# Mutating a nanobody against a DUF3786 domain

The target is a DUF3786 domain-containing protein from Paeniclostridium sordellii.

Target sequence: IRFLINGIYKNQTNIYLSYKETAGGYVYYSNFKSRTIKPFINRYKDNCDLLKKHMEKIKAEKLDMGDISYKVSFLNEVYVVFILWYGDEEFEAEGNILFDSNINSYFNAEDLAVIPDIILNNLK

Starting nanobody, numbered sequentially along the chain: QVQLQESGGGLVQAGGSLRLSCAASGNTKRAYNMGWYRQAPGKEREFVAAISTDGDTLYADSVKGRFTISRDNAKNTVYLQMNSLKPEDTAVYYCASLDADYWGQGTQVTVSS

Backbone model:
């Protein structure tokens, strides 16, 4: 009854935090970056149409963050934002993966890192 | 890159007020979610408040009701109004872009009893 009755589930805040700023995330951030953020950037930095098609297939919500961004709902409990900033002559392409701040210490840092990895593996 | 410049820190008596400012310049597409963190000597950095371009806000419980975060999107500037200051609010306050993980250099706030 905990999460499904009468708003026991915490509402989304629409304030998105870096993995680094989640509980325990600072220690595991290097691994999080290499297994999620870097593959995301490498896959999509030169193919934003592909990112759009993949995210639309899983019904992700388009946001107005960065140059292109999407919010993915994972089990209606975790909301993950994928952001890409396009590169140009002055700046390399960059990206980030963020979490709605309604995520709390309920997930440890290692378990939280698995979620974007699962999402990325399902983008096809 | 985005650059973040804090201002407004200083020394204030308990019960007083300060207003911190953070101006963002450069690639401001990297500054959608902006916030304030603080770090007291010997303690871990802690979240204070955040605001999105759309005006959504979030506060740490320890400052809720006393601090107000706001932003002026035309100036790319975020403000932290700190009222009813207590000695335990003494810290270096950092402005941050949470989207792109950029941080200012910090501004000292000291609250004397």
């Amino acid at each position: 009854i905990r999460f499904l009755i009468n708003g026991i589930y915490k509402n989304q805040t629409n304030i998105y935090l870096s993995y680094k700023e989640t509980a325990g995330g600072y220690v595991y951030y290097s691994n999080f970056k290499s297994r999620t953020i870097k593959p995301f950037i490498n896959r999509y930095k030169d193919n934003c149409d592909l990112l759009k098609k993949h995210m639309e297939k899983i019904k992700a919500e388009k946001l107005d963050m960065g140059d292109i961004s999407y919010k993915v709902s994972f089990l209606n409990e975790v909301y993950v934002v994928f952001i890409l900033w396009y590169g140009d002559e002055e700046f390399e392409a960059e990206g980030n993966i963020l979490f709605d701040s309604n995520i709390n210490s309920y997930f440890n840092a290692e378990d939280l890192a698995v979620i974007p990895d699962i999402i990325l593996n399902n983008l096809k | 890159q985005v650059q973040l410049q804090e201002s407004g820190g200083g020394l204030v008596q308990a019960g007083g007020s300060l207003r911190l400012s953070c101006a963002a310049s450069g690639n401001t597409k990297r500054a959608y979610n902006m916030g304030w963190y603080r770090q007291a000597p010997g303690k871990e950095r802690e979240f204070v408040a955040a605001i999105s371009t759309d005006g959504d806000t979030l506060y740490a419980d320890s400052v809720k009701g006393r601090f107000t975060i706001s932003r002026d999107n035309a100036k790319n500037t975020v403000y932290l109004q700190m009222n009813s200051l207590k000695p335990e609010d003494t810290a270096v306050y950092y402005c941050a872009s949470l989207d792109a993980d950029y941080w200012g250099q910090g501004t000292q706030v000291t609250v004397s009893s």

Nothing here is measured in a laboratory: the structures are computed, and each mutation's effect is judged from the predicted interface.

Variant 1. Arg30Tyr in CDR1, together with Leu98Thr in CDR3, ranks better than the starting design. Arg30 lies against target Trp85 and Glu94 and forms a salt bridge with the latter. Tyrosine gives up the bridge but still touches both, and its flat ring plausibly suits the tryptophan. The binder's Leu98 only grazes the target, whereas threonine hydrogen-bonds to the backbone of target Tyr16. Binder Lys29 also gains contact with target Gly66. Either mutation could be responsible, and both enter the working design.

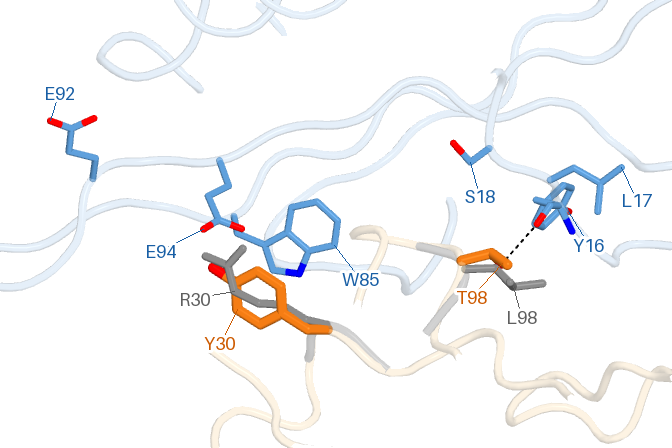
Arg30Tyr and Leu98Thr near target Trp85, Glu94 and Tyr16, with old side chains in gray, new ones in orange and target residues in blue. Only one of the repeated predictions is pictured each time, with dashes for its possible hydrogen bonds; only those that persist from model to model count as bonds in the text.

Variant 2. Asp99Ile in CDR3 ranks worse than the working design. Asp99 touches target Trp85 and hydrogen-bonds through its backbone to target Asn96. Isoleucine keeps both contacts and adds target Met65 and Leu98, a seemingly good hydrophobic match. The binder gains hydrogen bonds at Tyr30 and Asn33 too, although its Tyr32 leaves target Asp64. These contacts do not explain the drop. Asp99 stays.

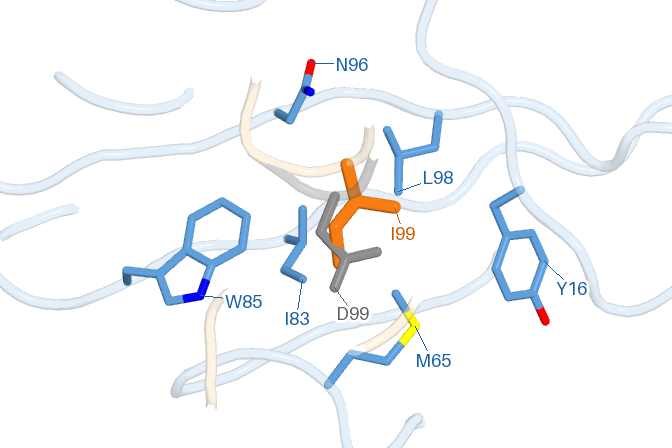
Asp99Ile with target Met65, Trp85, Asn96 and Leu98.

Variant 3. With Ser52Asn in CDR2, the design ranks better. Serine hardly reaches the target loop holding Asn14 and Ile15. The longer asparagine hydrogen-bonds to the backbone of Asn14 and rests against Ile15, which probably accounts for the gain. Binder Tyr32 and Asn33 also meet target Tyr16, and Tyr30 bonds to target Glu94. The Tyr32 contact with target Asp64 and a salt bridge from framework Arg45 to target Glu21 are lost. Asn52 is carried forward.

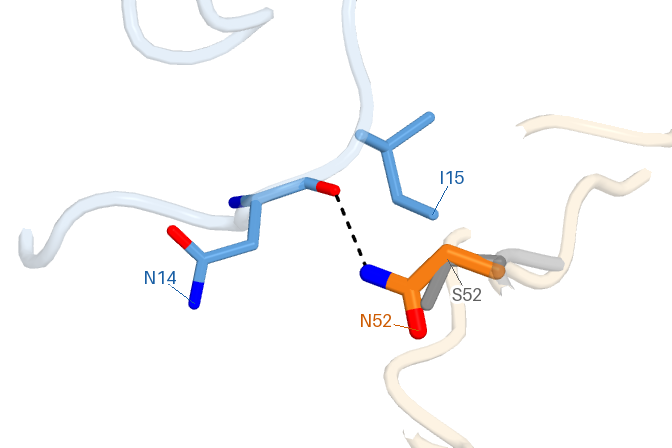
Ser52Asn beside target Asn14 and Ile15.

Variant 4. Asn33Gln in CDR1 ranks better and joins the working design. Asn33 already touches target Tyr16 and hydrogen-bonds to its backbone. Glutamine offers the same amide on a chain one carbon longer, preserving both interactions while also reaching target Ile15. Binder Asp56 now meets Ile15 as well, and Asp99 meets target Met65. Closer packing around Ile15 seems to outweigh the contacts that binder Tyr30 loses with target Glu94, and binder Tyr32 with target Tyr16.

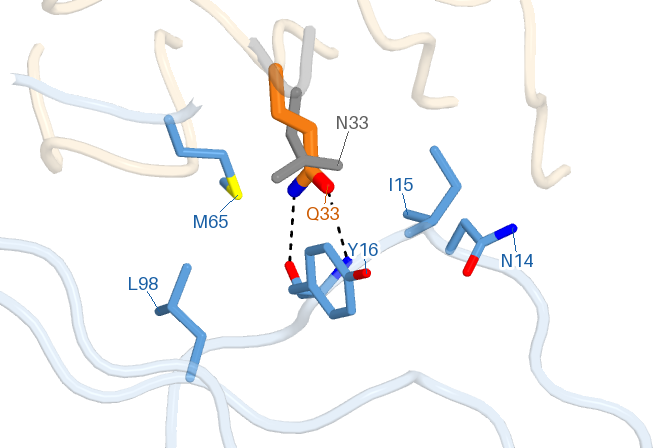
Asn33Gln with target Asn14, Ile15 and Tyr16.

Variant 5. Lys29Asn in CDR1 leaves the ranking about the same. Lys29 lies against target Gly66, forms a salt bridge with target Asp67 and makes a backbone hydrogen bond to target Trp85. Asparagine keeps the packing and the backbone bond, and replaces the bridge with hydrogen bonds to Asp67 and the backbone of Gly66. A neutral hydrogen-bonding group apparently serves as well as a charge here. The working design keeps Lys29.

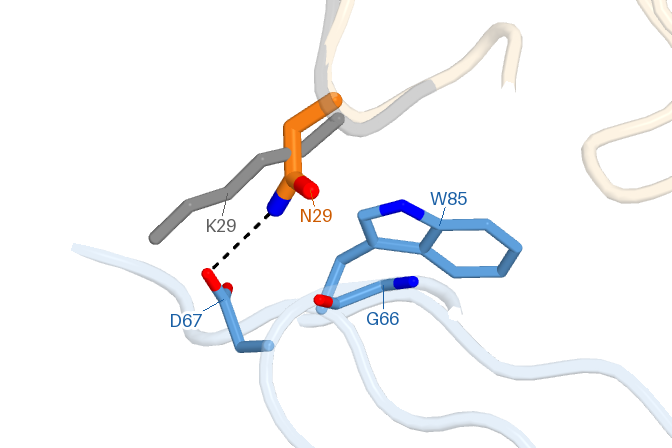
Lys29Asn with target Gly66, Asp67 and Trp85.

Variant 6. Tyr30Asn in CDR1, combined with Ile51Trp in CDR2, ranks far worse. Asn30 still touches target Trp85 and even adds a hydrogen bond to it, but offers much less surface than a tyrosine ring. Position 51 only brushes target Ile15 with either side chain, and binder Asp56 loses its contact with that residue. The missing ring could be the cause, as could a bulky tryptophan disturbing CDR2. Neither mutation is kept.

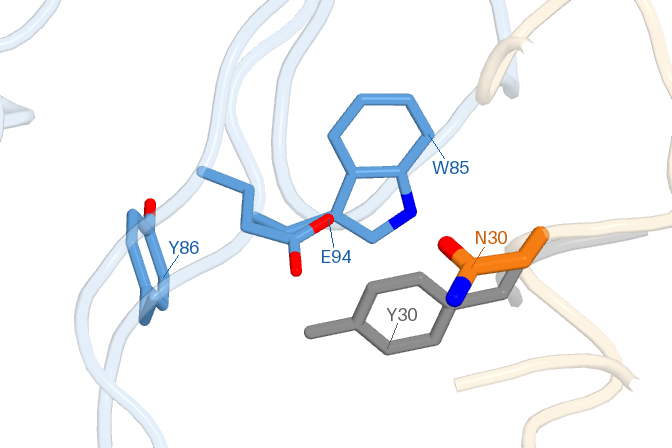
Tyr30Asn with target Trp85, Tyr86 and Glu94.

Variant 7. The pair Tyr30Arg in CDR1 and Asp56Asn in CDR2 ranks worse. Arginine touches target Trp85 as tyrosine does, but its original salt bridge with target Glu94 does not return, and binder Tyr102 loses a hydrogen bond to that glutamate. Asn56 retains the aspartate's contacts with target Asn14 and Ile15, without the negative charge. The cost cannot be assigned to one mutation, and both are dropped.

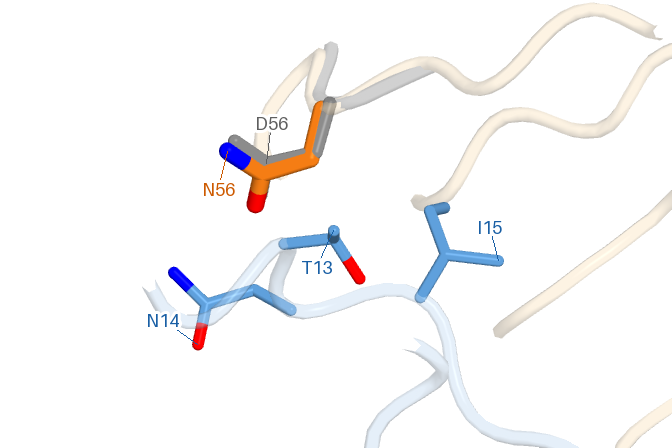
Asp56Asn beside target Thr13, Asn14 and Ile15.

Variant 8. On its own, Asp56Gly in CDR2 ranks worse. Asp56 rests against target Asn14 and Ile15, while glycine, having no side chain, is left with only a faint contact to Ile15. The likely lesson is that even a small polar residue can supply useful packing against this loop, although glycine may also make CDR2 more flexible. Asp56 remains.

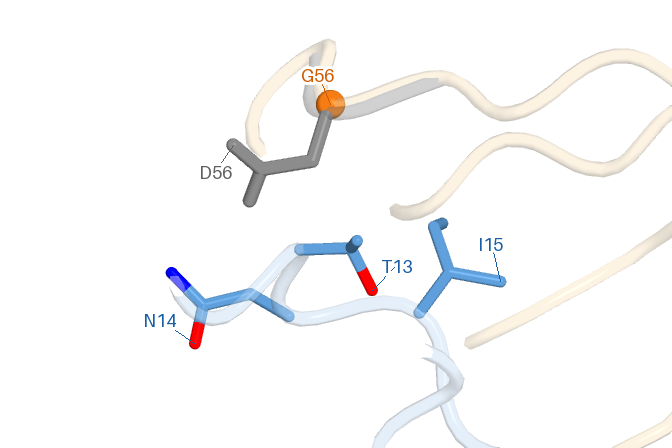
Asp56Gly beside target Thr13, Asn14 and Ile15.

Variant 9. Thr57Arg in CDR2 makes no real difference to the ranking. Both side chains merely skim target Ile15, so the added length and charge find no partner. Framework Tyr37 loses its hydrogen bond to target Glu21 without evident cost. Being next to a contact residue does not necessarily make a position useful, and the working design stays as it is.

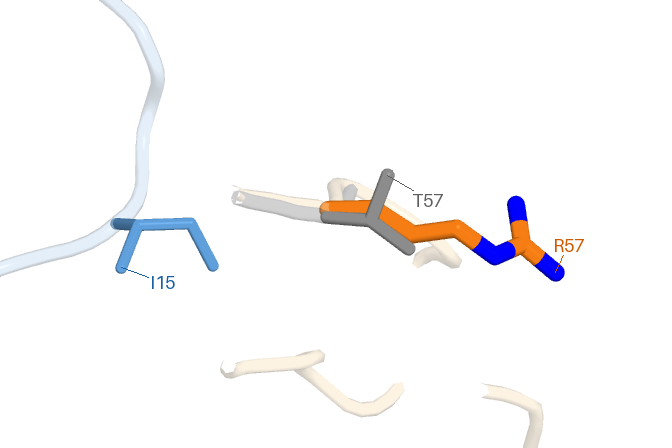
Thr57Arg near target Ile15.

Variant 10. Tyr30Ile in CDR1 ranks far worse and is discarded. Tyrosine lies against target Trp85, but isoleucine makes no stable contact with the target. The damage spreads: binder Lys29 loses both its salt bridge to target Asp67 and its backbone bond to Trp85, and binder Tyr102 loses its bond to target Glu94. This single mutation shows that hydrophobicity alone is not enough at position 30. The longer, flat tyrosine probably helps seat the neighboring contacts as well.

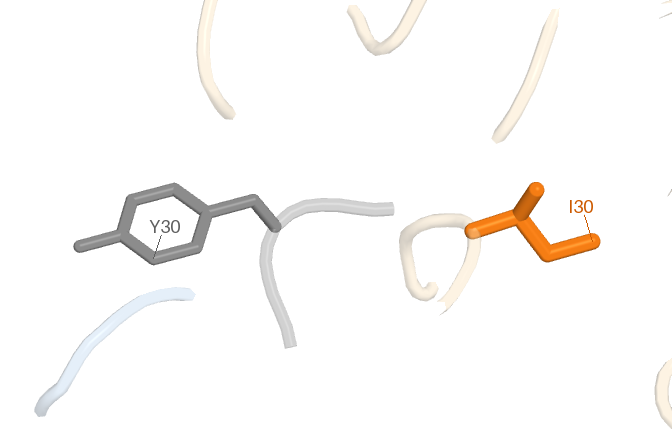
Tyr30Ile, with the old binder laid onto the new pose and no target residue close enough to be drawn.

Variant 11. The ranking is essentially unchanged by Thr98Tyr in CDR3. In the working design, Thr98 no longer shows the hydrogen bond seen in variant 1 and only grazes the target's Leu98. Tyrosine reaches target Leu17, while binder Tyr30 regains target Glu94. Binder Gln33 trades target Ile15 for Met65, and binder Asp99 leaves Met65. The gains and losses appear to cancel, so the position accepts either size. Thr98 is retained.

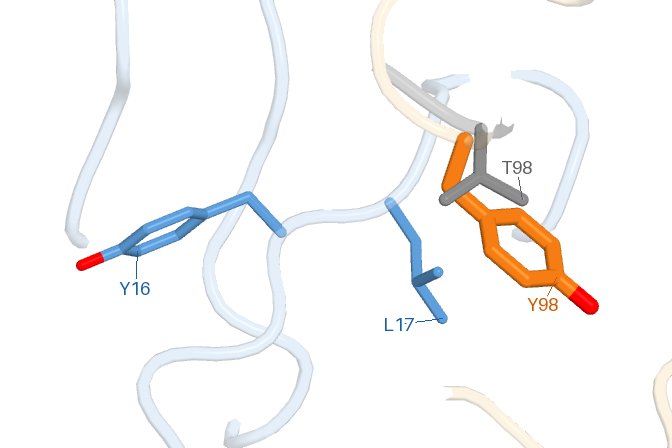
Thr98Tyr with target Tyr16 and Leu17.

Variant 12. Tyr32Ile in CDR1 ranks about level with the working design. Tyr32 covers target Asp64 and Met65, whereas isoleucine touches only the methionine, a natural partner for an aliphatic side chain. The contact with Asp64 thus seems dispensable. The same substitution that is so costly at position 30 is tolerated two residues away, though it is not adopted.

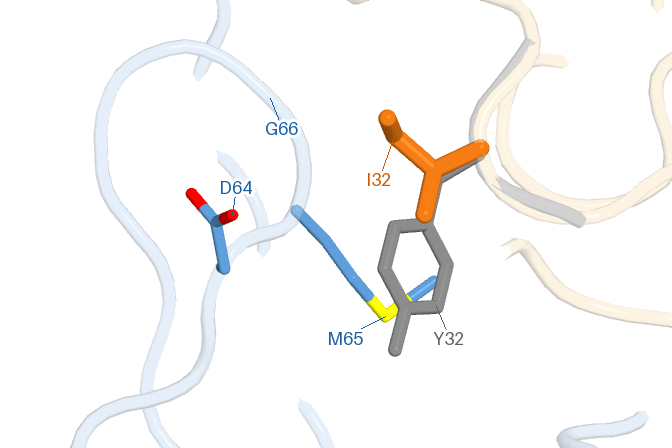
Tyr32Ile with target Asp64, Met65 and Gly66.

Variant 13. Together, Tyr32Asn in CDR1 and Asp101Met in CDR3 rank about the same. Asn32 stays against target Met65 and hydrogen-bonds to the backbone of target Asp64. Met101 gives up the aspartate's salt bridge with target Lys20 and makes only glancing contacts. Binder Leu58 gains target Ser101, and binder Asp99 gains target Trp85. The bridge appears not to be essential, although the other changes may be compensating for it. Neither mutation is carried forward.

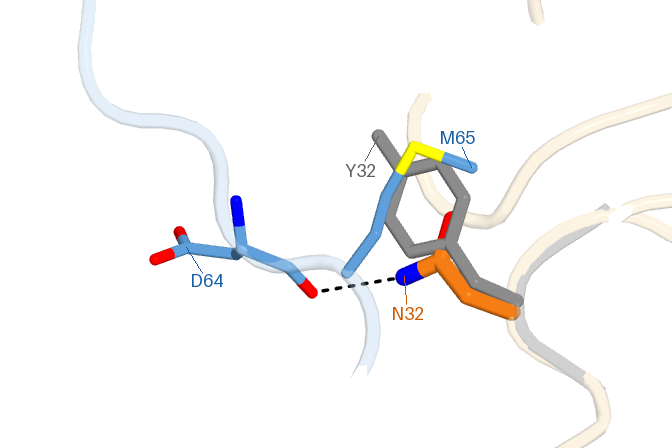
Tyr32Asn with target Asp64 and Met65.

Variant 14. For Asp99Arg in CDR3, the ranking is far worse. Asp99 touches target Met65 and holds the backbone bond to target Asn96. Arginine loses both, instead lying against target Trp85 and forming a salt bridge with target Glu94. Binder Tyr30 gains Glu94, but Ala100 loses Trp85, Asp101 loses target Lys20 and Asp56 loses target Ile15. The new bridge seems a poor trade for a disturbed CDR3. Since isoleucine also ranks worse, the position may need aspartate's short shape or its charge, and Asp99 stays.

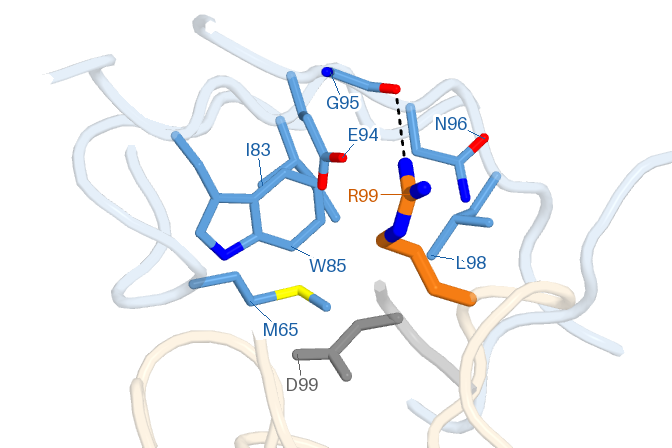
Asp99Arg with target Met65, Trp85, Glu94 and Asn96.

Variant 15. Tyr32Phe in CDR1 ranks neither better nor worse. Phenylalanine lacks only the hydroxyl and covers target Asp64 and Met65 just as tyrosine does, so that group appears to add little. What all four residues tried here share is contact with Met65, which may be all the position needs. The working design keeps Tyr32.

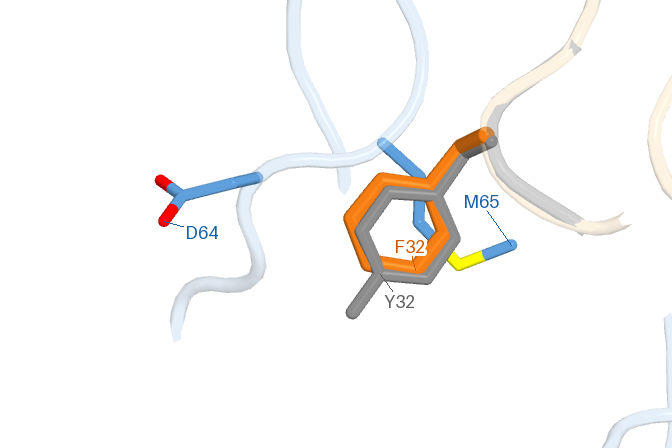
Tyr32Phe with target Asp64 and Met65.

Variant 16. Tyr30Ala in CDR1 with Ile51Tyr in CDR2 ranks far worse. Alanine has no lasting contact with target Trp85, and Tyr51, like isoleucine, scarcely meets target Ile15. Hydrogen bonds disappear between binder Lys29 and target Trp85, binder Tyr102 and target Glu94, and binder Tyr37 and target Glu21. Framework Arg45 and Trp103 pick up Glu21 instead. The resemblance to variant 10 points toward position 30, though Tyr51 may contribute. Both mutations are dropped.

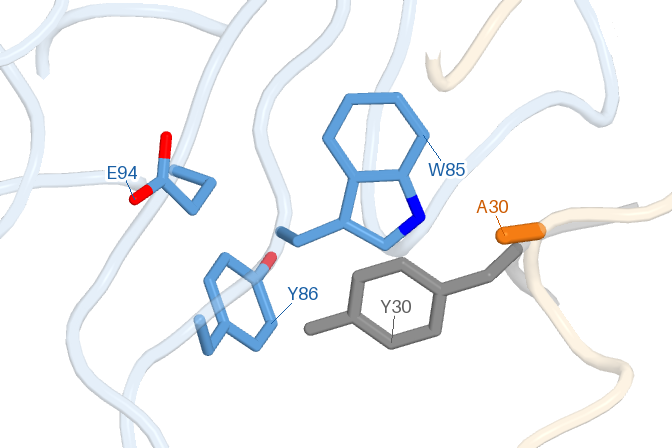
Tyr30Ala with target Trp85, Tyr86 and Glu94.

Variant 17. Combining Tyr30Ser in CDR1 and Asp101Pro in CDR3 gives a variant that ranks far worse. Ser30 loses hold of target Trp85, while Pro101 exchanges the salt bridge with target Lys20 for packing against Trp85 and target Glu94. The whole binder shifts, and its Lys29 leaves target Asp67 and Trp85 to pair with target Asp64. Either the missing ring or proline's constraint on the backbone could move the pose. The working design is unchanged.

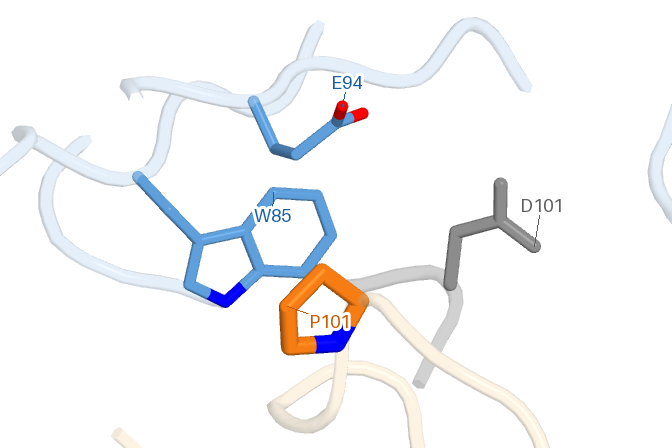
Asp101Pro near target Trp85 and Glu94, with the old binder laid onto the new pose.

Variant 18. Tyr30Arg and Ala31Val, neighbors in CDR1, rank far worse together. Arg30 touches target Trp85 and Glu94 and hydrogen-bonds to the backbone of target Glu92, while position 31 has no steady contact before or after. Again the pose moves: binder Lys29 leaves target Asp67 for Phe91, binder Gln1 loses Phe91, and binder Tyr32 meets target Trp85 and Leu98. Branched valine may reshape the loop, but its effect cannot be separated from the arginine's. Neither is kept.

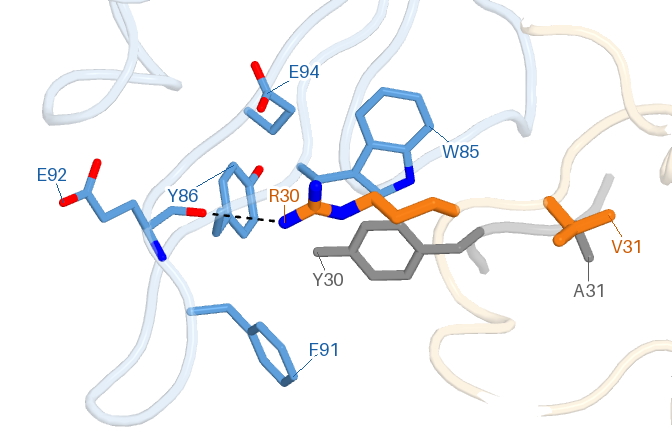
Tyr30Arg and Ala31Val with target Trp85, Phe91, Glu92 and Glu94.

Variant 19. Leu58Ile in CDR2 ranks about the same. Both isomers lie against target Ile15, and isoleucine also reaches target Thr13. As in variant 9, the hydrogen bond from binder Tyr37 to target Glu21 disappears without a clear penalty. Either hydrophobic shape seems adequate, and Leu58 stays.

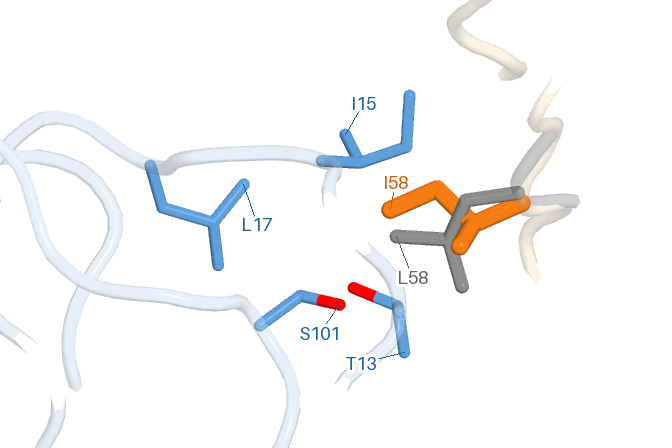
Leu58Ile with target Thr13, Ile15, Leu17 and Ser101.

The best design overall is variant 4, which carries Arg30Tyr, Asn33Gln, Ser52Asn and Leu98Thr. It ranks far better than the starting nanobody, and its interface is predicted with confidence.

Final sequence: QVQLQESGGGLVQAGGSLRLSCAASGNTKYAYQMGWYRQAPGKEREFVAAINTDGDTLYADSVKGRFTISRDNAKNTVYLQMNSLKPEDTAVYYCASTDADYWGQGTQVTVSS

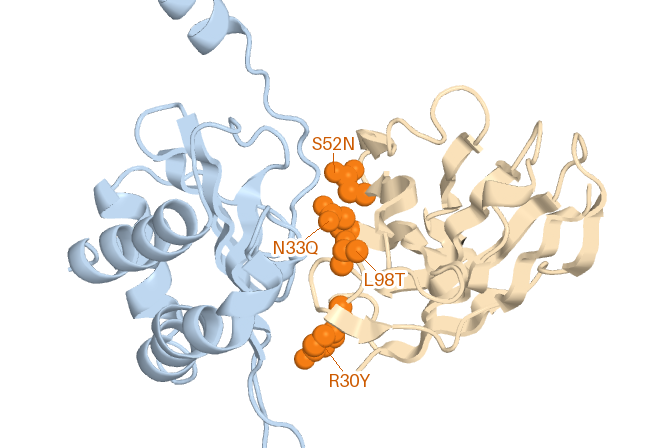
The whole final complex, with the target in pale blue, the binder in pale orange and the side chains that differ from the start as orange spheres.

The predictions favor a binder that holds two patches of this target. At target Trp85, they favor tyrosine at binder position 30, with Ala100 touching the same tryptophan and Lys29 bonding to it through its backbone. Position 29 can meet target Asp67 with either lysine or asparagine. Nearby, aspartate is preferred at position 99, where it touches target Met65 and makes a backbone bond to target Asn96.

At the target loop from Asn14 to Tyr16, the predictions favor amides long enough to bond to the backbone while packing against Ile15: glutamine at binder position 33 and asparagine at 52. Aspartate at 56 and leucine or isoleucine at 58 complete this patch. There is more freedom at binder positions 32, 57 and 98, and possibly at 101.

The mutations to avoid, on these predictions, are replacing Tyr30, putting isoleucine or arginine at 99, and trimming position 56 to glycine. Aromatic residues at 51, valine at 31 and proline at 101 remain unresolved, since each appears only alongside the loss of Tyr30. For this target, the predictions favor side chains that reach its surface while leaving neighboring contacts in place, and an extra salt bridge or hydrophobic contact is no guarantee of a better ranking.